The target is a cupin domain-containing protein from an unclassified Nocardia, and the sequence used may be just one domain of it.

Target sequence: MILSRTTIGDTDYILREITIAPGGSTGWHYHDGTLYAVIRQGQPFHYDASCEQDGSGGPSAFVEPAGIGNIHIERNLGTELQILEVLYVLPTGSLLSEDAPNPGCPFE

Starting binder, a 73-residue minibinder: QELPRFFVRDGYFYVEAGDRELRLGEADLGEAFYEIARDIRSEDDRRRLYLLMKQAFPDASDEAIEAFFRAVR

The predicted pose of the binder on its target:
């Protein structure tokens, strides 16, 4: 759910709330800009192309760098709804995310 | 619109709190937070934005972020 959208210069700033059901995921993807994310509810289960859980950030926050070299996935392996608040900082006109193929991991 | 308690200096976004000037972070990102915050209508929206500002501006003090929300009102 997009909560706010503002453009300054050539940059879009988009505030979005994302809800992931238990067993759900974002799918493998990347972004054309930086994301600032806060976990409002649930736990982070964030993975990168090494297939290892990303240990960056605290239990309630993380930053996703831009680019196809930063393919990642957020999975809800818990038992409650996972709710994220996300600020997208993107070049104007970019998609919120770019779908990517599984980088060779035994999950998705 | 005139921003009576905010200013940009040397690429940084600041808020005035009494006699103090409190730095938040990068100028354009600070302006973006101001534009988003202008439309805050609930305490949940404020709390949500507060947490995002702490993430986006890791060097900003809680005092600076609190002053930001008082100044936006």
């Amino acid at each position: 759910m997009i909560l706010s959208r503002t453009t300054i210069g050539d940059t879009d700033y988009i505030l979005r709330e994302i809800t992931i059901a238990p067993g759900g995921s974002t799918g493998w993807h990347y972004h054309d800009g930086t994301l600032y994310a806060v976990i409002r509810q649930g736990q982070p289960f964030h993975y990168d192309a090494s297939c290892e859980q990303d240990g960056s950030g605290g239990p309630s926050a993380f930053v996703e760098p831009a680019g196809i070299g930063n393919i990642h996935i957020e999975r809800n392996l818990g038992t409650e709804l996972q709710i994220l608040e996300v600020l997208y900082v993107l070049p104007t006109g970019s998609l919120l995310s770019e779908d990517a193929p599984n980088p060779g991991c035994p999950f998705e | 619109q005139e921003l009576p308690r905010f200013f940009v200096r040397d690429g940084y976004f600041y808020v005035e709190a009494g006699d103090r000037e409190l730095r938040l972070g990068e100028a354009d990102l600070g302006e973006a937070f101001y534009e988003i915050a202008r439309d805050i209508r609930s305490e949940d929206d404020r709390r949500r934005l507060y947490l995002l500002m702490k993430q986006a501006f890791p060097d900003a003090s809680d005092e600076a972020i609190e002053a930001f929300f008082r100044a936006v009102r």

The site lies on the target's β-strands. The binder's first helix rests against target Thr6, Ile8, Tyr13 and Leu87, and its second against target Tyr36, Val38, Ala61, Val63 and Glu85, close to Arg40. All structures and outcomes here are computed predictions, not measurements. Each trial mutates the parent sequence, meaning the best binder so far.

## Trial 1: position 33

Would one expect F33H to bind the target less well than the parent sequence?

Prediction: Yes, far less well. Binder Phe33, in the first helix, packs against target Leu87. With histidine, the model finds no reliable binding arrangement. A smaller, polar ring is probably a poor partner for leucine.

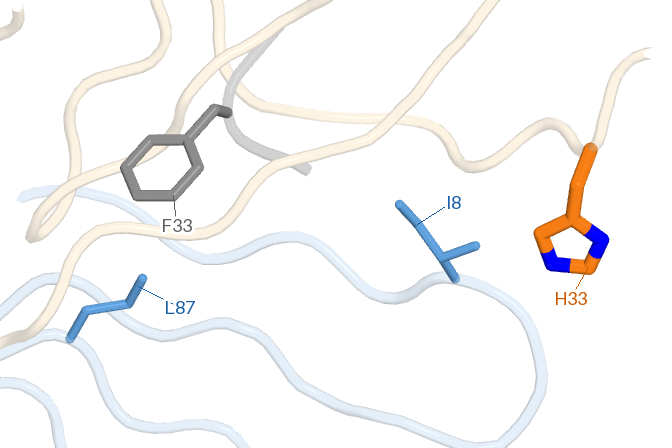
F33H overlaid on the parent's pose near target Ile8 and Leu87, with the old side chain gray, the new one orange and target residues blue. Each close-up shows one of several predicted models, with close polar atoms joined by dashes; the discussion ignores those that don't recur across predictions.

## Trial 2: positions 32 and 33

Is it true that A32D+F33W would leave binding unaffected?

Prediction: No, binding would drop sharply. Binder Ala32 and Phe33 ordinarily meet target Tyr13 and Leu87, but this variant cannot be docked with confidence. Burying a charge or fitting a larger ring could each be costly, and the trial cannot separate them.

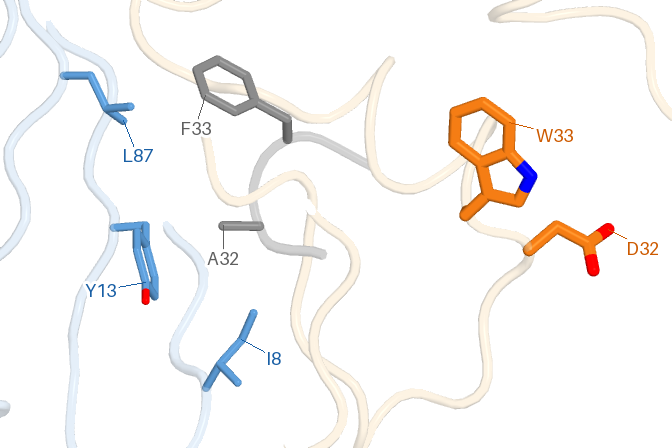
A32D+F33W overlaid on the parent's pose, with target Ile8, Tyr13 and Leu87.

## Trial 3: position 32

Does A32S increase binding, decrease it or leave it unchanged?

Prediction: A large decrease. The methyl group of binder Ala32 sits against target Tyr13, and adding just a hydroxyl leaves the binder's placement uncertain. The spot may be too enclosed for a polar group, and serine also favors helices less than alanine does.

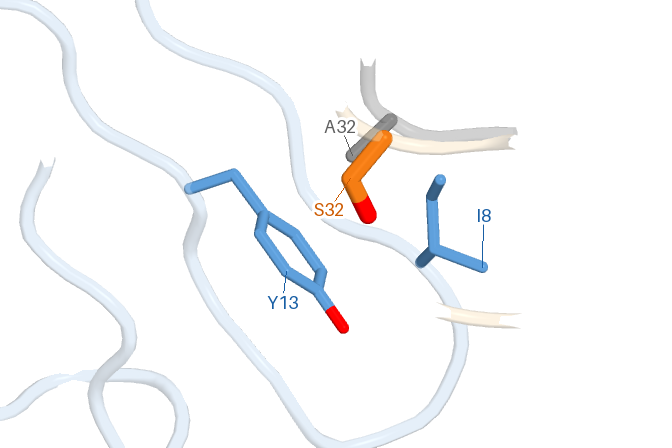
A32S beside target Ile8 and Tyr13.

## Trial 4: position 29

If L29G were built, would it beat the parent sequence at binding?

Prediction: Probably not; it would fall far short. Binder Leu29 also leans on target Tyr13, and no convincing complex forms with glycine. Removing the side chain gives up that contact and may loosen the first helix.

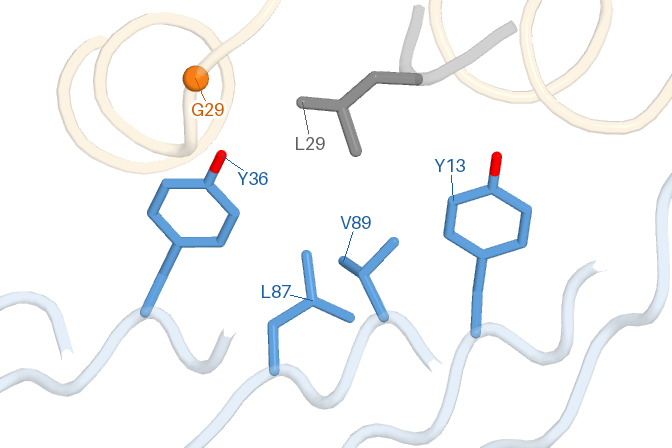
L29G overlaid on the parent's pose, with target Tyr13, Tyr36, Leu87 and Val89.

## Trial 5: position 55

Should we anticipate weaker binding from Q55M?

Prediction: No, much stronger binding. Binder Gln55, in the second helix, touches target Ala61 and Val63. Methionine keeps both and also reaches target Tyr36, Ala37 and Phe62, so a flexible, nonpolar chain seems to suit this hydrophobic patch better than an amide. Elsewhere, binder Asp39 gains a hydrogen bond to target Ser4, and binder Asp44 a salt bridge to target Arg40. Q55M joins the parent sequence.

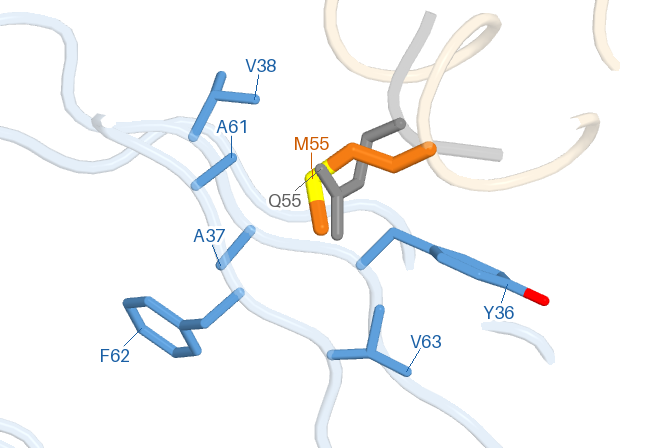
Q55M among target Tyr36, Ala37, Ala61, Phe62 and Val63.

## Trial 6: position 56

Would binding stay the same with A56I?

Prediction: No, it would fall steeply. Isoleucine contacts target Tyr36 just as binder Ala56 does, but binder Leu52 loses target Leu87 and the bridge from binder Asp44 to target Arg40 breaks. The bulkier, branched side chain may push the second helix out of position.

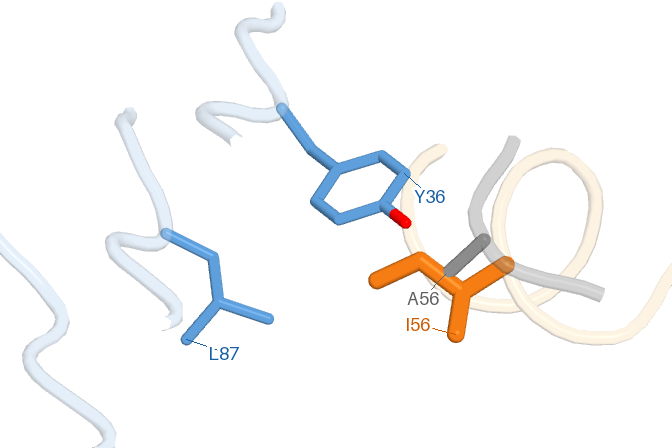
A56I with target Tyr36 and Leu87.

## Trial 7: positions 36 and 56

How is the effect of I36Q+A56L on binding best classified?

Prediction: Greatly decreased. In the parent sequence, binder Ile36 in the first helix covers target Ser4 and Leu15, while binder Ala56 meets target Tyr36. The variant has no dependable binding geometry. Lost hydrophobic packing at 36, crowding at 56 or both could be responsible.

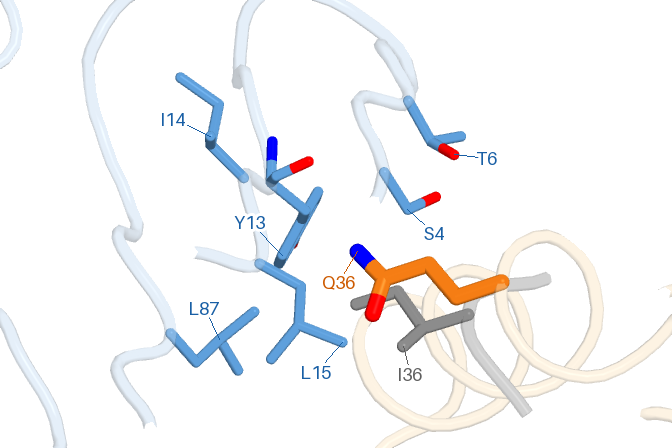
The I36Q mutation with target Ser4, Thr6, Tyr13, Leu15 and Leu87.

## Trial 8: positions 51 and 56

Assuming L51F+A56D were made, would it outperform the parent sequence?

Prediction: Probably not; it would bind far more weakly. Binder Leu51 only grazes target Val38, and binder Ala56 lies against target Tyr36. After both mutations, the model cannot settle the binder on the target. A charge pressed against the tyrosine ring is a plausible cause, though the phenylalanine may contribute.

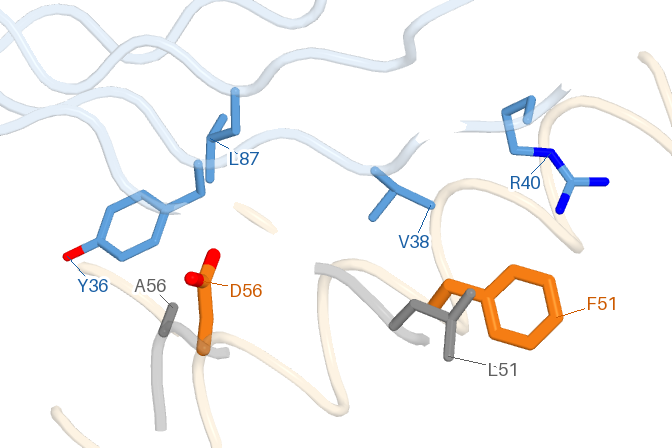
L51F+A56D near target Tyr36, Val38, Arg40 and Leu87.

## Trial 9: positions 32 and 44

Would one expect A32P+D44I to weaken binding?

Prediction: Yes, severely. Proline retains binder Ala32's contact with target Tyr13, but binder Asp28 and Leu29 lose target Ile8 and Tyr13, respectively, as might happen if proline distorts the helix. In the second helix, isoleucine gives up binder Asp44's salt bridge to target Arg40 and finds no lasting partner. Neither mutation is tested alone.

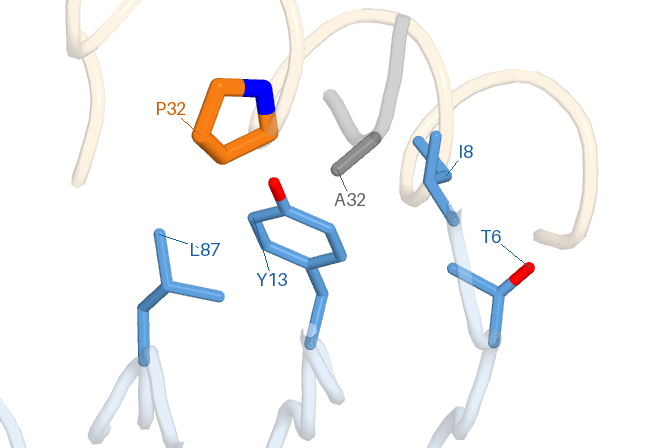
The A32P mutation with target Thr6, Ile8, Tyr13 and Leu87.

## Trial 10: positions 31 and 52

Is it true that E31M+L52I would make no difference to binding?

Prediction: No, binding would rise. Methionine keeps binder Glu31's contact with target Ile8, offering a nonpolar partner in place of a charged one. Isoleucine at binder position 52 holds target Val38 and Leu87 but gives up leucine's contacts with target Tyr36 and Ala37. The contacts alone do not explain the gain, and neither mutation can take sole credit. Both enter the parent sequence.

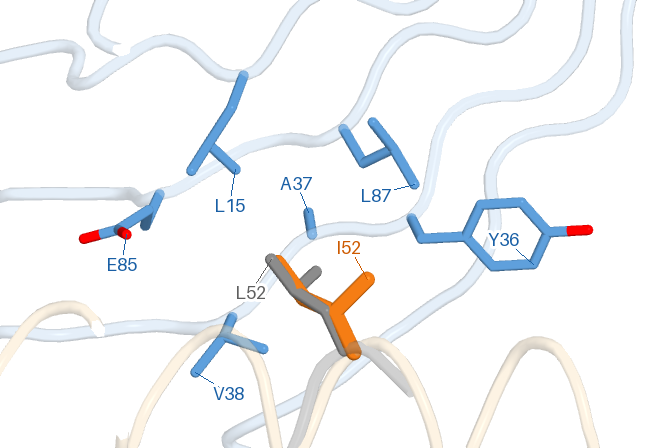
The L52I mutation with target Tyr36, Ala37, Val38 and Leu87.

## Trial 11: position 36

Is binding increased, decreased or unchanged by I36Y?

Prediction: Decreased, by a wide margin. Tyrosine keeps binder Ile36's contacts with target Ser4 and Leu15, adds target Tyr13 and Leu87, and hydrogen-bonds to the backbone of target Tyr13 and Ile14. However, binder Met31 loses target Ile8, and binder Asp39 loses target Ser4. The large ring may make its contacts by displacing the rest of the helix.

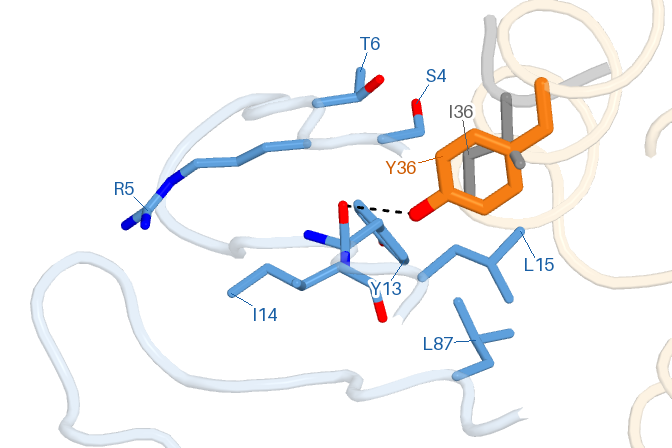
I36Y among target Ser4, Tyr13, Ile14, Leu15 and Leu87.

## Trial 12: position 52

If I52F were built, would it bind better than the parent sequence?

Prediction: Probably not; it would trail far behind. Phenylalanine extends beyond binder Ile52's partners, target Val38 and Leu87, to target Leu15, Tyr36, Ala37, Glu85 and Val86. Meanwhile, binder Ile36 comes away from target Ser4 and Leu15, and binder Asp39 loses its hydrogen bond to target Ser4. Extra bulk on the second helix appears to unseat the first.

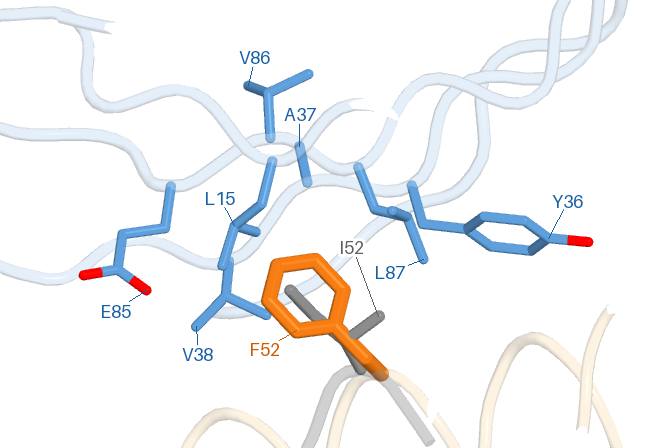
I52F among target Leu15, Tyr36, Val38, Glu85 and Leu87.

## Trial 13: positions 29 and 69

Would one anticipate poorer binding from L29E+F69L?

Prediction: No, comparable binding. Glutamate only brushes target Tyr13, where binder Leu29 packs more fully. Binder position 69, in the third helix, has no stable target contact either way. Set beside L29G, this suggests that position 29 needs a helix-friendly residue more than a hydrophobic one, although F69L could mask a cost. The parent sequence stays as it is.

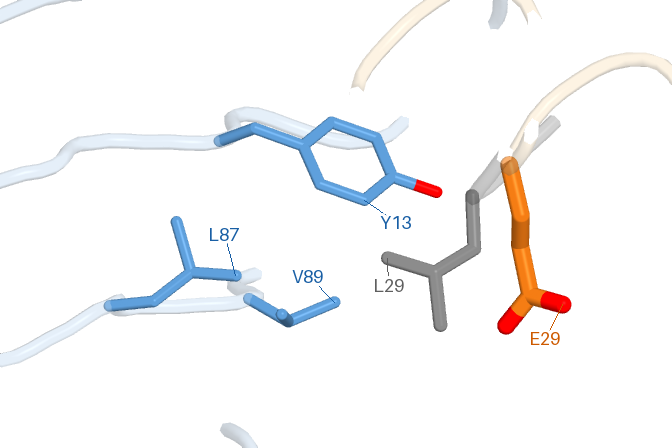
The L29E mutation with target Tyr13, Leu87 and Val89.

## Trial 14: position 59

Is it true that D59G would leave binding unaffected?

Prediction: Yes, essentially unaffected. Binder Asp59 lies in a loop, and neither it nor glycine makes sustained contact with the target, which probably explains the tolerance. The mutation is not kept.

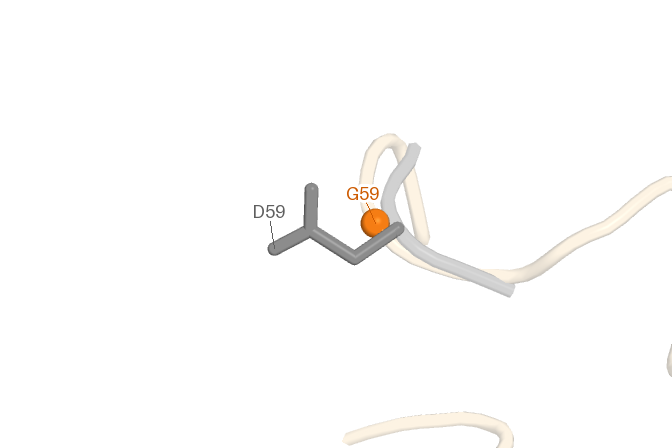
D59G, with no target residue close enough to be drawn.

## Trial 15: position 45

Does D45R raise binding, lower it or leave it unchanged?

Prediction: It raises binding. Binder Asp45, in the second helix, pairs with target Arg40 but sits near the like charges of target Glu17 and Glu85. Arginine forms salt bridges with both glutamates and packs on target Leu3, while binder Arg48 also bridges to target Glu85. These gains apparently outweigh having positive charges near target Arg40 and losing its bridge to binder Asp44. D45R joins the parent sequence.

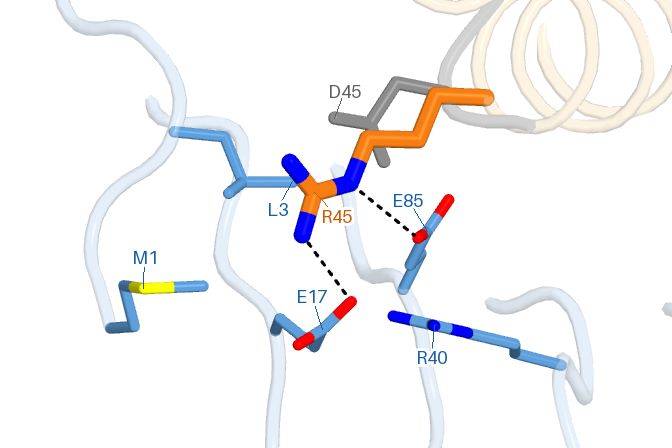
D45R with target Leu3, Glu17, Arg40 and Glu85.

## Trial 16: position 55

Assuming M55F were built, would it beat the parent sequence?

Prediction: Probably not; it would fall short. Phenylalanine keeps target Ala61 and Val63 but loses binder Met55's contacts with target Tyr36 and Phe62. Binder Arg45 and Arg48 also lose their bridges to target Glu85. The rigid ring probably cannot follow this surface as methionine does, so hydrophobicity alone seems insufficient.

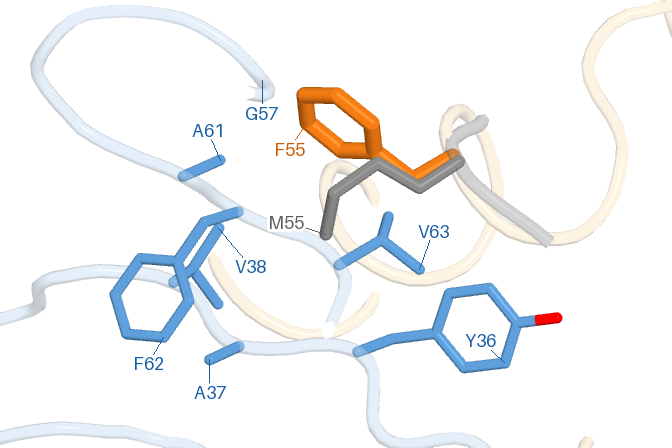
M55F among target Tyr36, Ala61, Phe62 and Val63.

## What the target wants

The best design carries E31M+D45R+L52I+Q55M. It is predicted to bind far better than the starting binder, with a confidently modelled interface.

Final sequence: QELPRFFVRDGYFYVEAGDRELRLGEADLGMAFYEIARDIRSEDRRRRLYLIMKMAFPDASDEAIEAFFRAVR

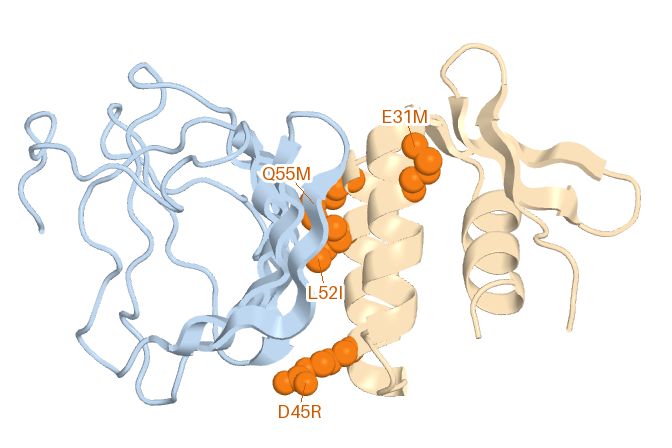
The whole final complex, with the target pale blue, the binder pale orange and side chains that differ from the start as orange spheres.

The predictions favor two helices presenting closely fitted nonpolar side chains to the target's strands. On the binder's first helix, that means small Ala32 against target Tyr13, Phe33 against target Leu87, and Ile36 over target Ser4 and Leu15, with binder Asp39 hydrogen-bonding to that serine. On the second, it means aliphatic Ile52 against target Val38 and Leu87, small Ala56 against target Tyr36, and flexible Met55 across target Tyr36, Ala61, Phe62 and Val63. Binder Met31 at target Ile8 is supported only in combination with Ile52.

The charged part of the site favors arginine at binder position 45, reaching target Glu17 and Glu85, with binder Arg48 also pairing with the latter. Binder positions 59 and 69 appear more forgiving.

The predictions argue against polar residues at binder positions 32 and 33, glycine at 29, extra bulk at 56, and aromatic rings at 36, 52 and 55. A larger side chain can gain contacts of its own and still lower predicted binding, apparently by pulling its neighbors off the target.